# Binding a strand edge and an acidic helix on acyl carrier protein

This site on an avian acyl carrier protein posed two chemical problems at once. An extended strand offered backbone hydrogen bonds to a partner lying in register, while a nearby helix mixed hydrophobic side chains with carboxylates, which are costly to bury unpaired. All structures and binding effects described here were computed, and none was measured.

Target: GTARITARITARYSPDHSPVPPGPARITAQYSPVQPGSQPSTLPPLTLADIKERVLYVLKLYDKIDPEKLTAESHFMKDLGLDSLDQVEIIMAMEDEFGFEIPDGDAEKLMCPQEIVDYIADKKDIYE

Starting minibinder, 63 residues: PPRRLELPVEARGERFLIAIEIVDDTVTVTVTGDEDADEEIMARVLERAEAVGRRMYERYLRR

The binder began with its third strand paired to the target's strand, and its helix lying across both that strand and the target's helix around L85. Each round mutated the reference, meaning the best design up to that point. Mutations always refer to the binder.

## Charged contacts and their neighbors

Round 1 combined L17H, A49L and R59E. Binder L17 had no steady contact, A49 rested on target L85, and R59 lay against target M92 and formed salt bridges with E95 and D96. In terms of predicted binding, this was a large step backward from the reference. No reliable pose emerged. Glutamate facing two carboxylates seemed a likely liability, although the larger residue at 49 could also have crowded the interface.

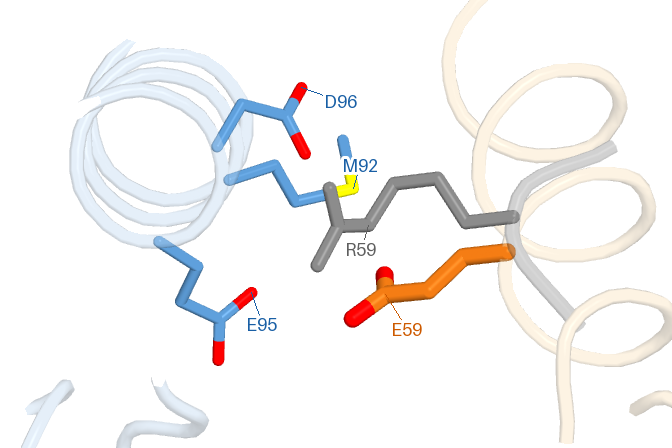
R59E laid onto the earlier pose near target M92, E95 and D96, with the old side chain gray, the new one orange and target residues blue. Throughout, dashed lines are the polar contacts of just the one model drawn; a bond that most other predictions lack is treated as absent in the text.

Round 2 brought G33S, E35R and R48Y. Binder G33 and E35 made backbone hydrogen bonds to target I5 and A3, while R48 paired with target D83 and D86, touched L85 and sat near the like-charged K64. Computed binding trailed the reference badly, and the variant could not be placed with confidence. Losing the salt bridges or disturbing the strand's end might each have contributed.

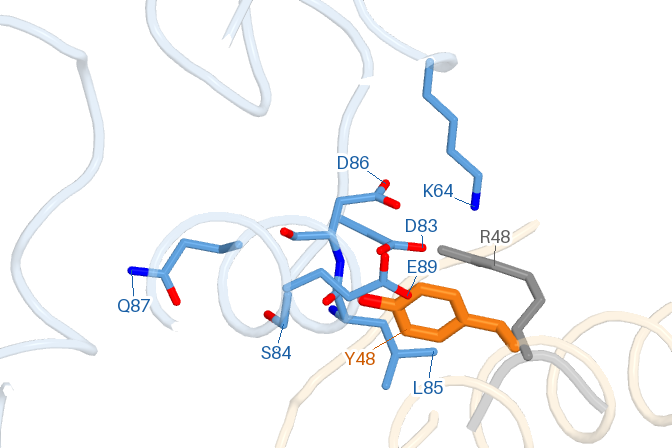
R48Y laid onto the earlier pose near target K64, D83, L85 and D86.

Round 3 tried E50D, V52L and R63A. Binder E50 touched target I9 and hydrogen-bonded to Y13, V52 sat on target L85 and E89, and R63 grazed target E101. The set weakened predicted binding. With no dependable pose, I could only suspect that aspartate fell short or leucine fitted poorly.

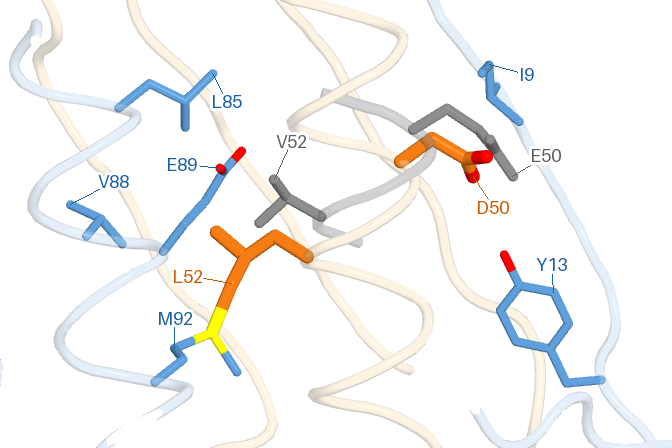
V52L and E50D with target I9, Y13, L85 and E89.

Round 4 made L5Y, R48K and Y57I. Binder L5 lay against target V88 and D104, R48 bridged target D83 and D86, and Y57 rested on target Y13 and bonded to its backbone. This was a large step backward in modelled binding, again without a trustworthy pose. Lysine kept the charge, so charge at 48 was evidently not enough to sustain this combination.

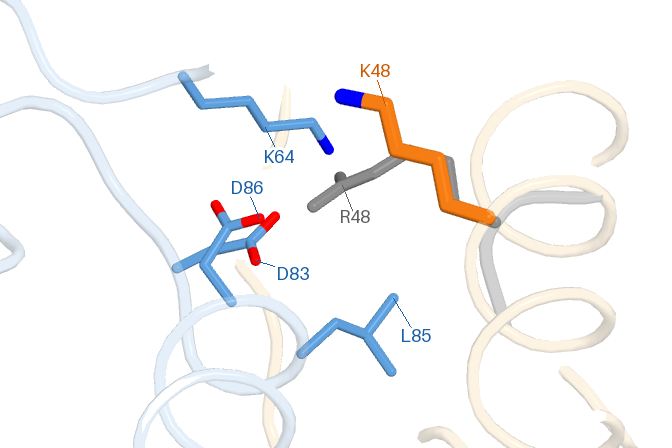
R48K laid onto the earlier pose beside target K64, D83, L85 and D86.

Round 5 combined L5W, R48L and E50D, changing the binder residues that met target V88 and D104, the D83 and D86 pair, and I9 and Y13, respectively. Predicted binding fell far behind the reference, and the pose was uncertain. Leucine could form no salt bridges, but R48 had never been replaced alone, so its importance remained an inference. The starting design stayed the reference.

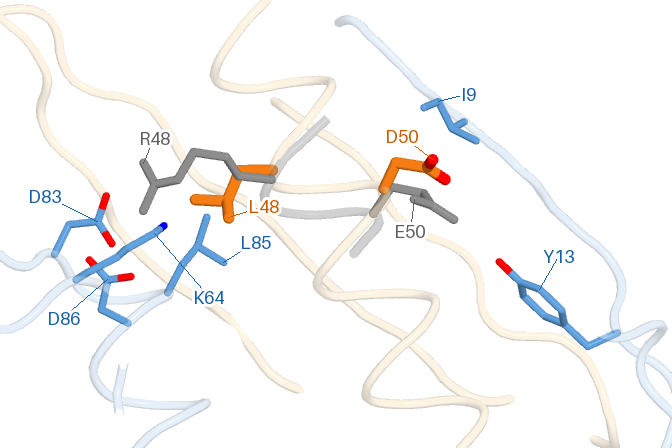
R48L and E50D laid onto the earlier pose with target I9, Y13, D83 and D86.

## The leucine patch and the strand edge

Round 6 made the single mutation V9L, where the binder's valine touched target L85. It greatly strengthened predicted binding and became the reference. Leucine kept that contact and also reached target D83, probably because its extra length filled space at the start of the target's helix.

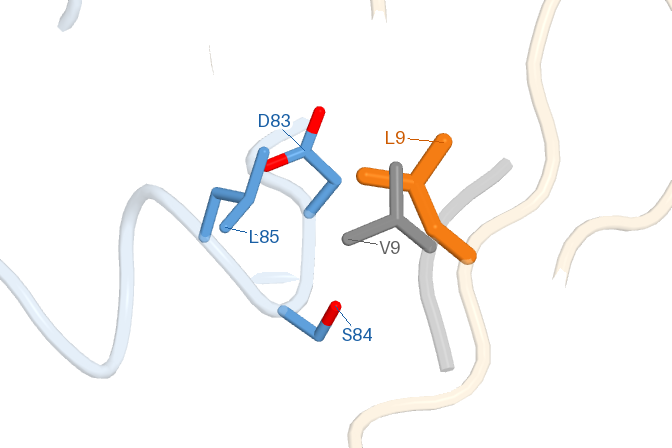
V9L beside target D83, S84 and L85.

Round 7 introduced D25R, V27A and R55M. Binder D25 and V27 made backbone bonds to target Y13 and A11, and R55 paired with target E89 and touched M92. In terms of computed binding, this improved on the reference, and all three were carried forward.

The pose shifted, with the strand pairing sliding by two residues: binder A27, V29 and V31 now bonded to target I9, A7 and I5. Binder R25 only brushed target A11, while M55 lay against target E89 and M92, trading a salt bridge for nonpolar packing. The new register may have fitted better, but no single mutation could be credited.

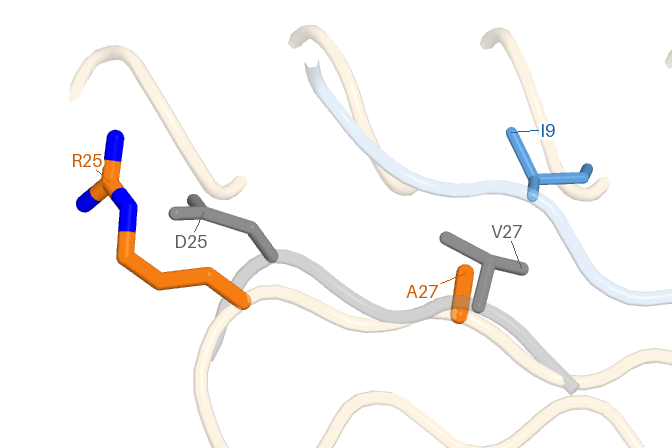
V27A and D25R near target I9, with the old binder laid onto the new pose.

Round 8 tested L7K, E35A and R63V. Binder L7 sat on target S84 and V88, E35 touched target G1, and R63 now formed a salt bridge with target E101. Modelled binding trailed the reference. Binder K7 kept the same neighbors and A35 added a backbone bond to target G1, but V63 lost its partner and binder A49 came off target L85. A charge beside valine and the missing salt bridge were both plausible costs.

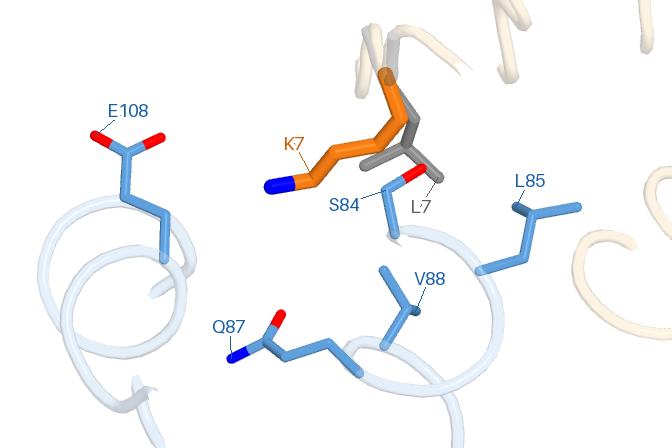
L7K with target S84, L85 and V88.

Round 9 combined L7G, M42H and L46W. Binder L7 covered target S84 and V88, M42 touched target A3 and I5, and L46 touched I5 and A7. These mutations sharply weakened predicted binding. The pose moved: binder G7 scarcely reached target S84, H42 met target A7, and W46 lay along target I9 to A11. The backbone bonds of binder residues 27, 29 and 31 disappeared, perhaps because the bulky rings no longer let the strands pair.

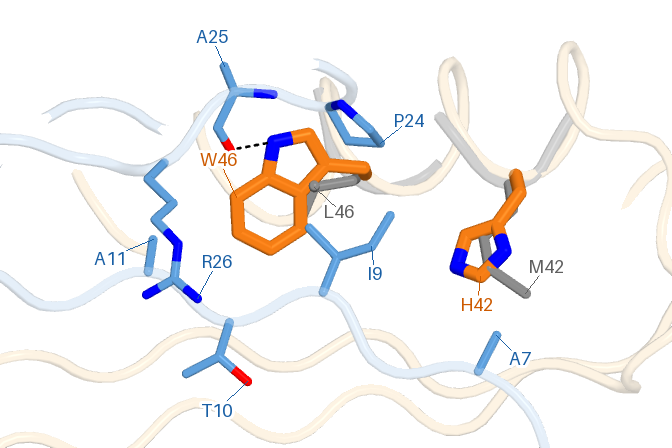
L46W and M42H near target A7, I9, T10 and A11, with the old binder laid onto the new pose.

## The helix face over the target strand

Round 10 made E50R, Y57L and R63Q. Binder E50 only grazed target A7 and I9, Y57 covered target I9 to A11 and bonded to the A11 backbone, and R63 paired with target E101. In predicted binding the trio was an improvement, and it became the reference.

Binder R50 now lay on target A7 and I9, L57 touched I9, and Q63 hydrogen-bonded to target E101. Binder T26 and T28 also gained contacts with target T10 and R8. Arginine's long aliphatic stem and the smaller leucine may together have seated the helix better.

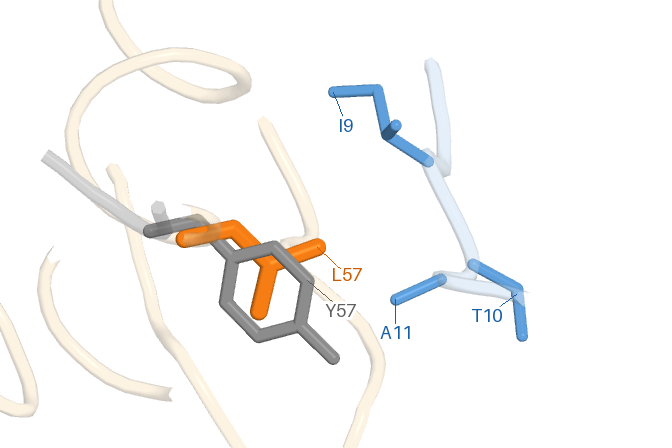
Y57L beside target I9, T10 and A11.

Round 11 tried R15E, I41V and A43M. Binder R15 and I41 had no steady contacts, and A43 barely reached target I5. Computed binding resembled that of the reference, which was kept. The new residues were equally peripheral, and binder L46 lost its contact with target T6 at no apparent cost.

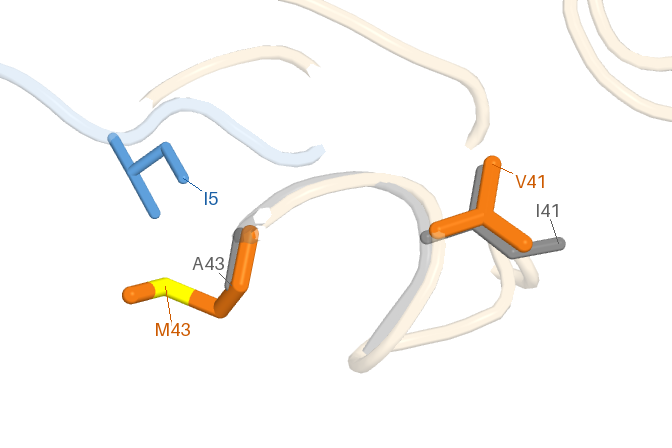
A43M and I41V near target I5.

Round 12 brought P1A, V45F and R50N. Binder P1 had no steady partner, V45 grazed target L85, and R50 lay on target A7 and I9. The set greatly weakened modelled binding. Binder N50 kept only target I9, F45 brushed target D83, and binder L9 and I18 both came off target L85, although L7 gained it. Phenylalanine may have disturbed that cluster while asparagine covered less of the strand.

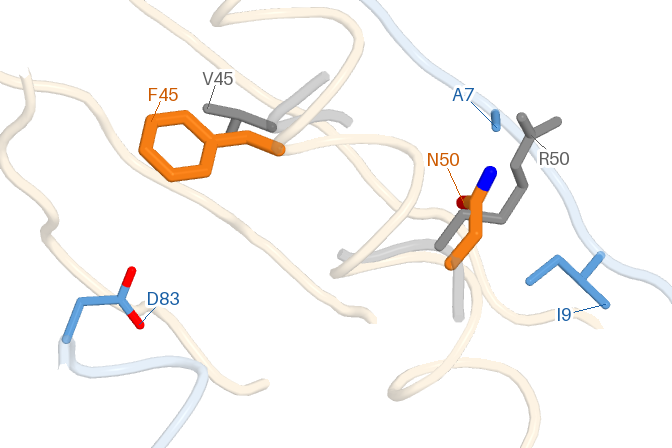
R50N and V45F with target A7, I9 and D83.

## The ends of the strand and helix

Round 13 combined D34Q, E35A and R59H. Binder D34 and E35 sat at the target's N-terminus, while R59 bonded to the target M92 backbone and paired with E95 and D96. In terms of predicted binding, this was a step backward. The contacts at 34 and 35 were unchanged. Binder H59 still touched target M92 and hydrogen-bonded to D96, but lost the salt bridges and backbone bond, making a shorter, largely neutral side chain the likeliest cause.

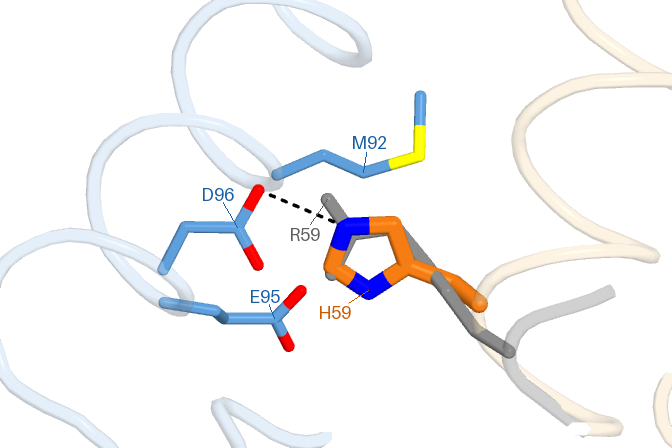
R59H with target M92, E95 and D96.

Round 14 made A11R, T30I and G33A. Binder A11 had no steady contact, T30 touched target R4, and G33 bonded to the target A3 backbone. Computed binding fell behind the reference. Binder R11 found no partner, I30 added target T6, and A33 kept its bond. With contacts retained or gained, they offered no explanation.

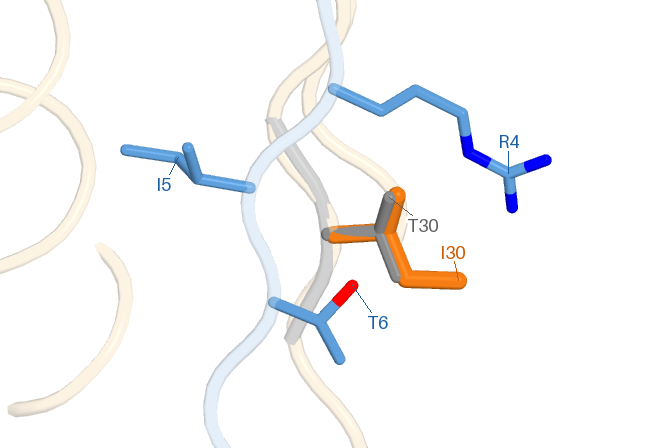
T30I beside target R4, I5 and T6.

Round 15 tested T32W alone, where the binder's threonine touched target T2 and hydrogen-bonded to R4. It weakened predicted binding. Tryptophan lay against both residues but lost the hydrogen bond, and farther along, binder T26 and T28 lost target T10 and R8. A small hydroxyl side chain apparently suited this polar face better.

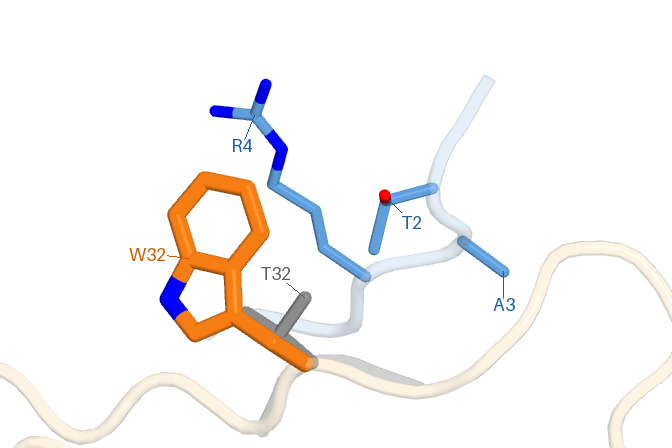
T32W with target T2, A3 and R4.

## Along the strand and around the rim

Round 16 isolated A43M, at the binder alanine that barely reached target I5. In modelled binding it was neither a gain nor a loss, and it was not kept. Methionine settled against target I5 while binder L46 lost target T6, so the added packing seemed to bring no net benefit.

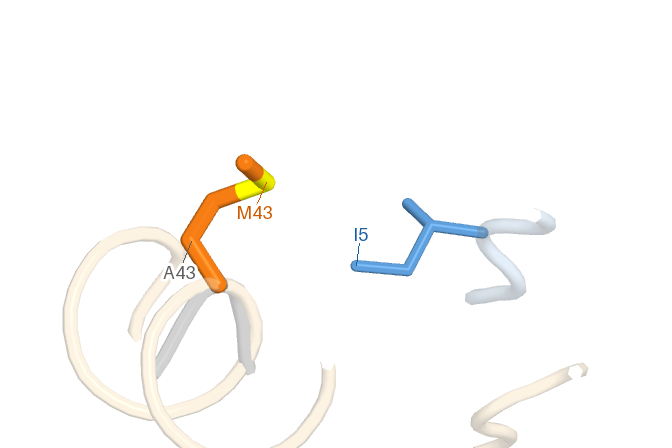
A43M beside target I5.

Round 17 combined T26N, R50W and R62Q. Binder T26 hydrogen-bonded to target T10, R50 lay on target A7 and I9, and R62 grazed target H17. Predicted binding trailed the reference by a wide margin. Binder N26 and Q62 had no steady partners, W50 only brushed target A7, and binder L57 came off target I9. The rigid indole probably could not follow the strand as arginine had, though the lost hydrogen bond may also have counted.

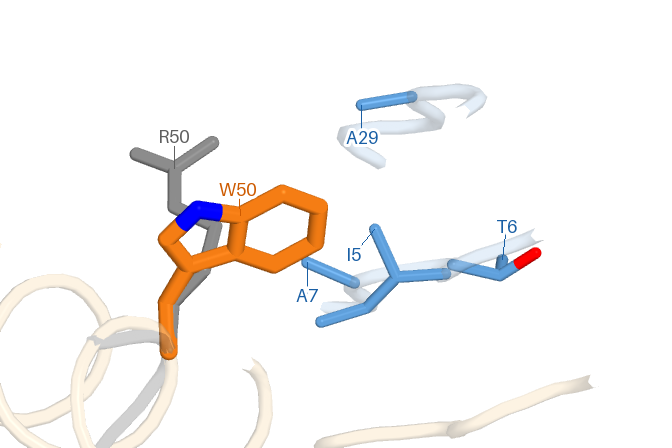
R50W near target I5, T6 and A7, with the old binder laid onto the new pose.

Round 18 made L57K alone, replacing the binder leucine that rested on target I9. It greatly weakened computed binding. Lysine touched target A11 instead, and the contacts of binder T26 with target T10 and binder T28 with target R8 were lost. A charged side chain was probably a poor cover for the isoleucine.

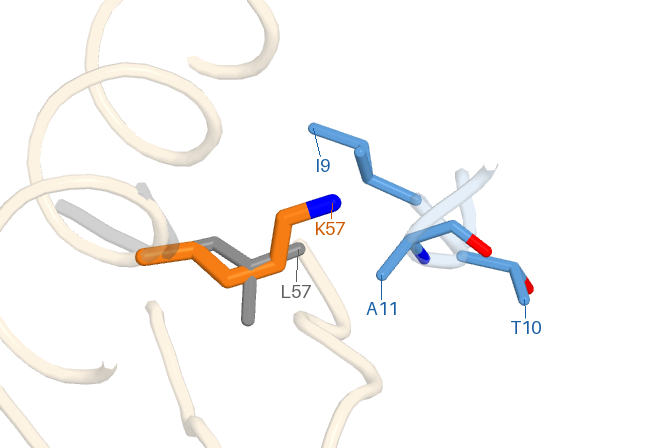
L57K with target I9, T10 and A11.

Round 19 tried E14Q, at a binder position without steady target contact. Predicted binding was neither better nor worse, and the reference stayed. Glutamine found no partner either, suggesting that this charge mattered little, and a new contact between binder L57 and target A11 made no evident difference.

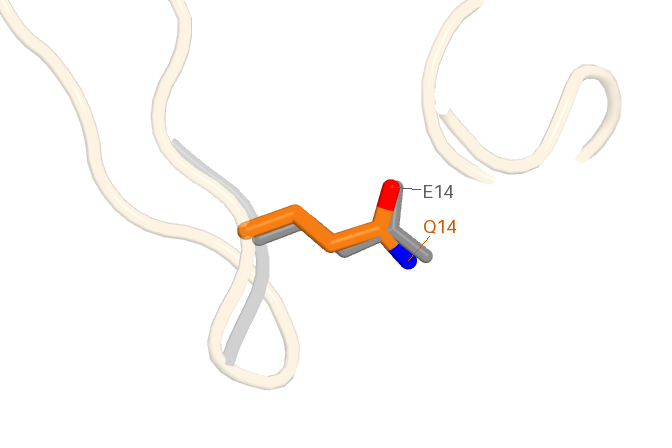
E14Q, with no target residue close enough to be drawn.

## The assembled interface

The best design came from round 10 and carried V9L, D25R, V27A, E50R, R55M, Y57L and R63Q. Its interface was modelled with confidence, and its predicted binding far surpassed the starting design's.

Final minibinder: PPRRLELPLEARGERFLIAIEIVDRTATVTVTGDEDADEEIMARVLERARAVGRMMLERYLRQ

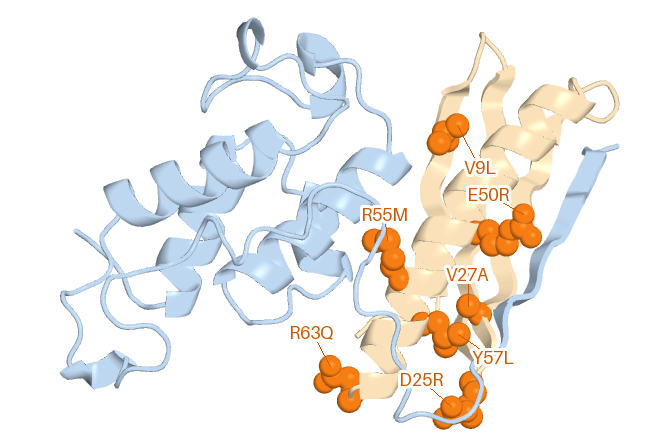
The final complex, with the target pale blue, the binder pale orange and the side chains that differ from the start as orange spheres.

## What this target wants

The predictions favored a binder strand paired through the backbones of residues 25, 27, 29, 31 and 33 to target A11, I9, A7, I5 and A3. Threonine suited binder position 32, and probably 26. Over that strand they favored flexible or aliphatic side chains from the binder's helix: M42, L46, R50 and L57.

On the target's helix, the favored arrangement surrounded L85, V88 and M92 with nonpolar binder residues at 5, 7, 9, 18, 49, 52, 55 and 56. Leucine at 9 gave the clearest individual gain. Binder R48 faced target D83 and D86, and binder R59 faced E95 and D96. Every variant replacing either arginine fared worse, though always with other mutations present.

The models argued directly against lysine at binder position 57 and tryptophan at 32. Less certainly, they disfavored aromatic bulk at 5, 45, 46 and 50, short polar residues at 50, and giving up leucine at 7. The changes tried at binder positions 14, 15, 41 and 43 made little predicted difference.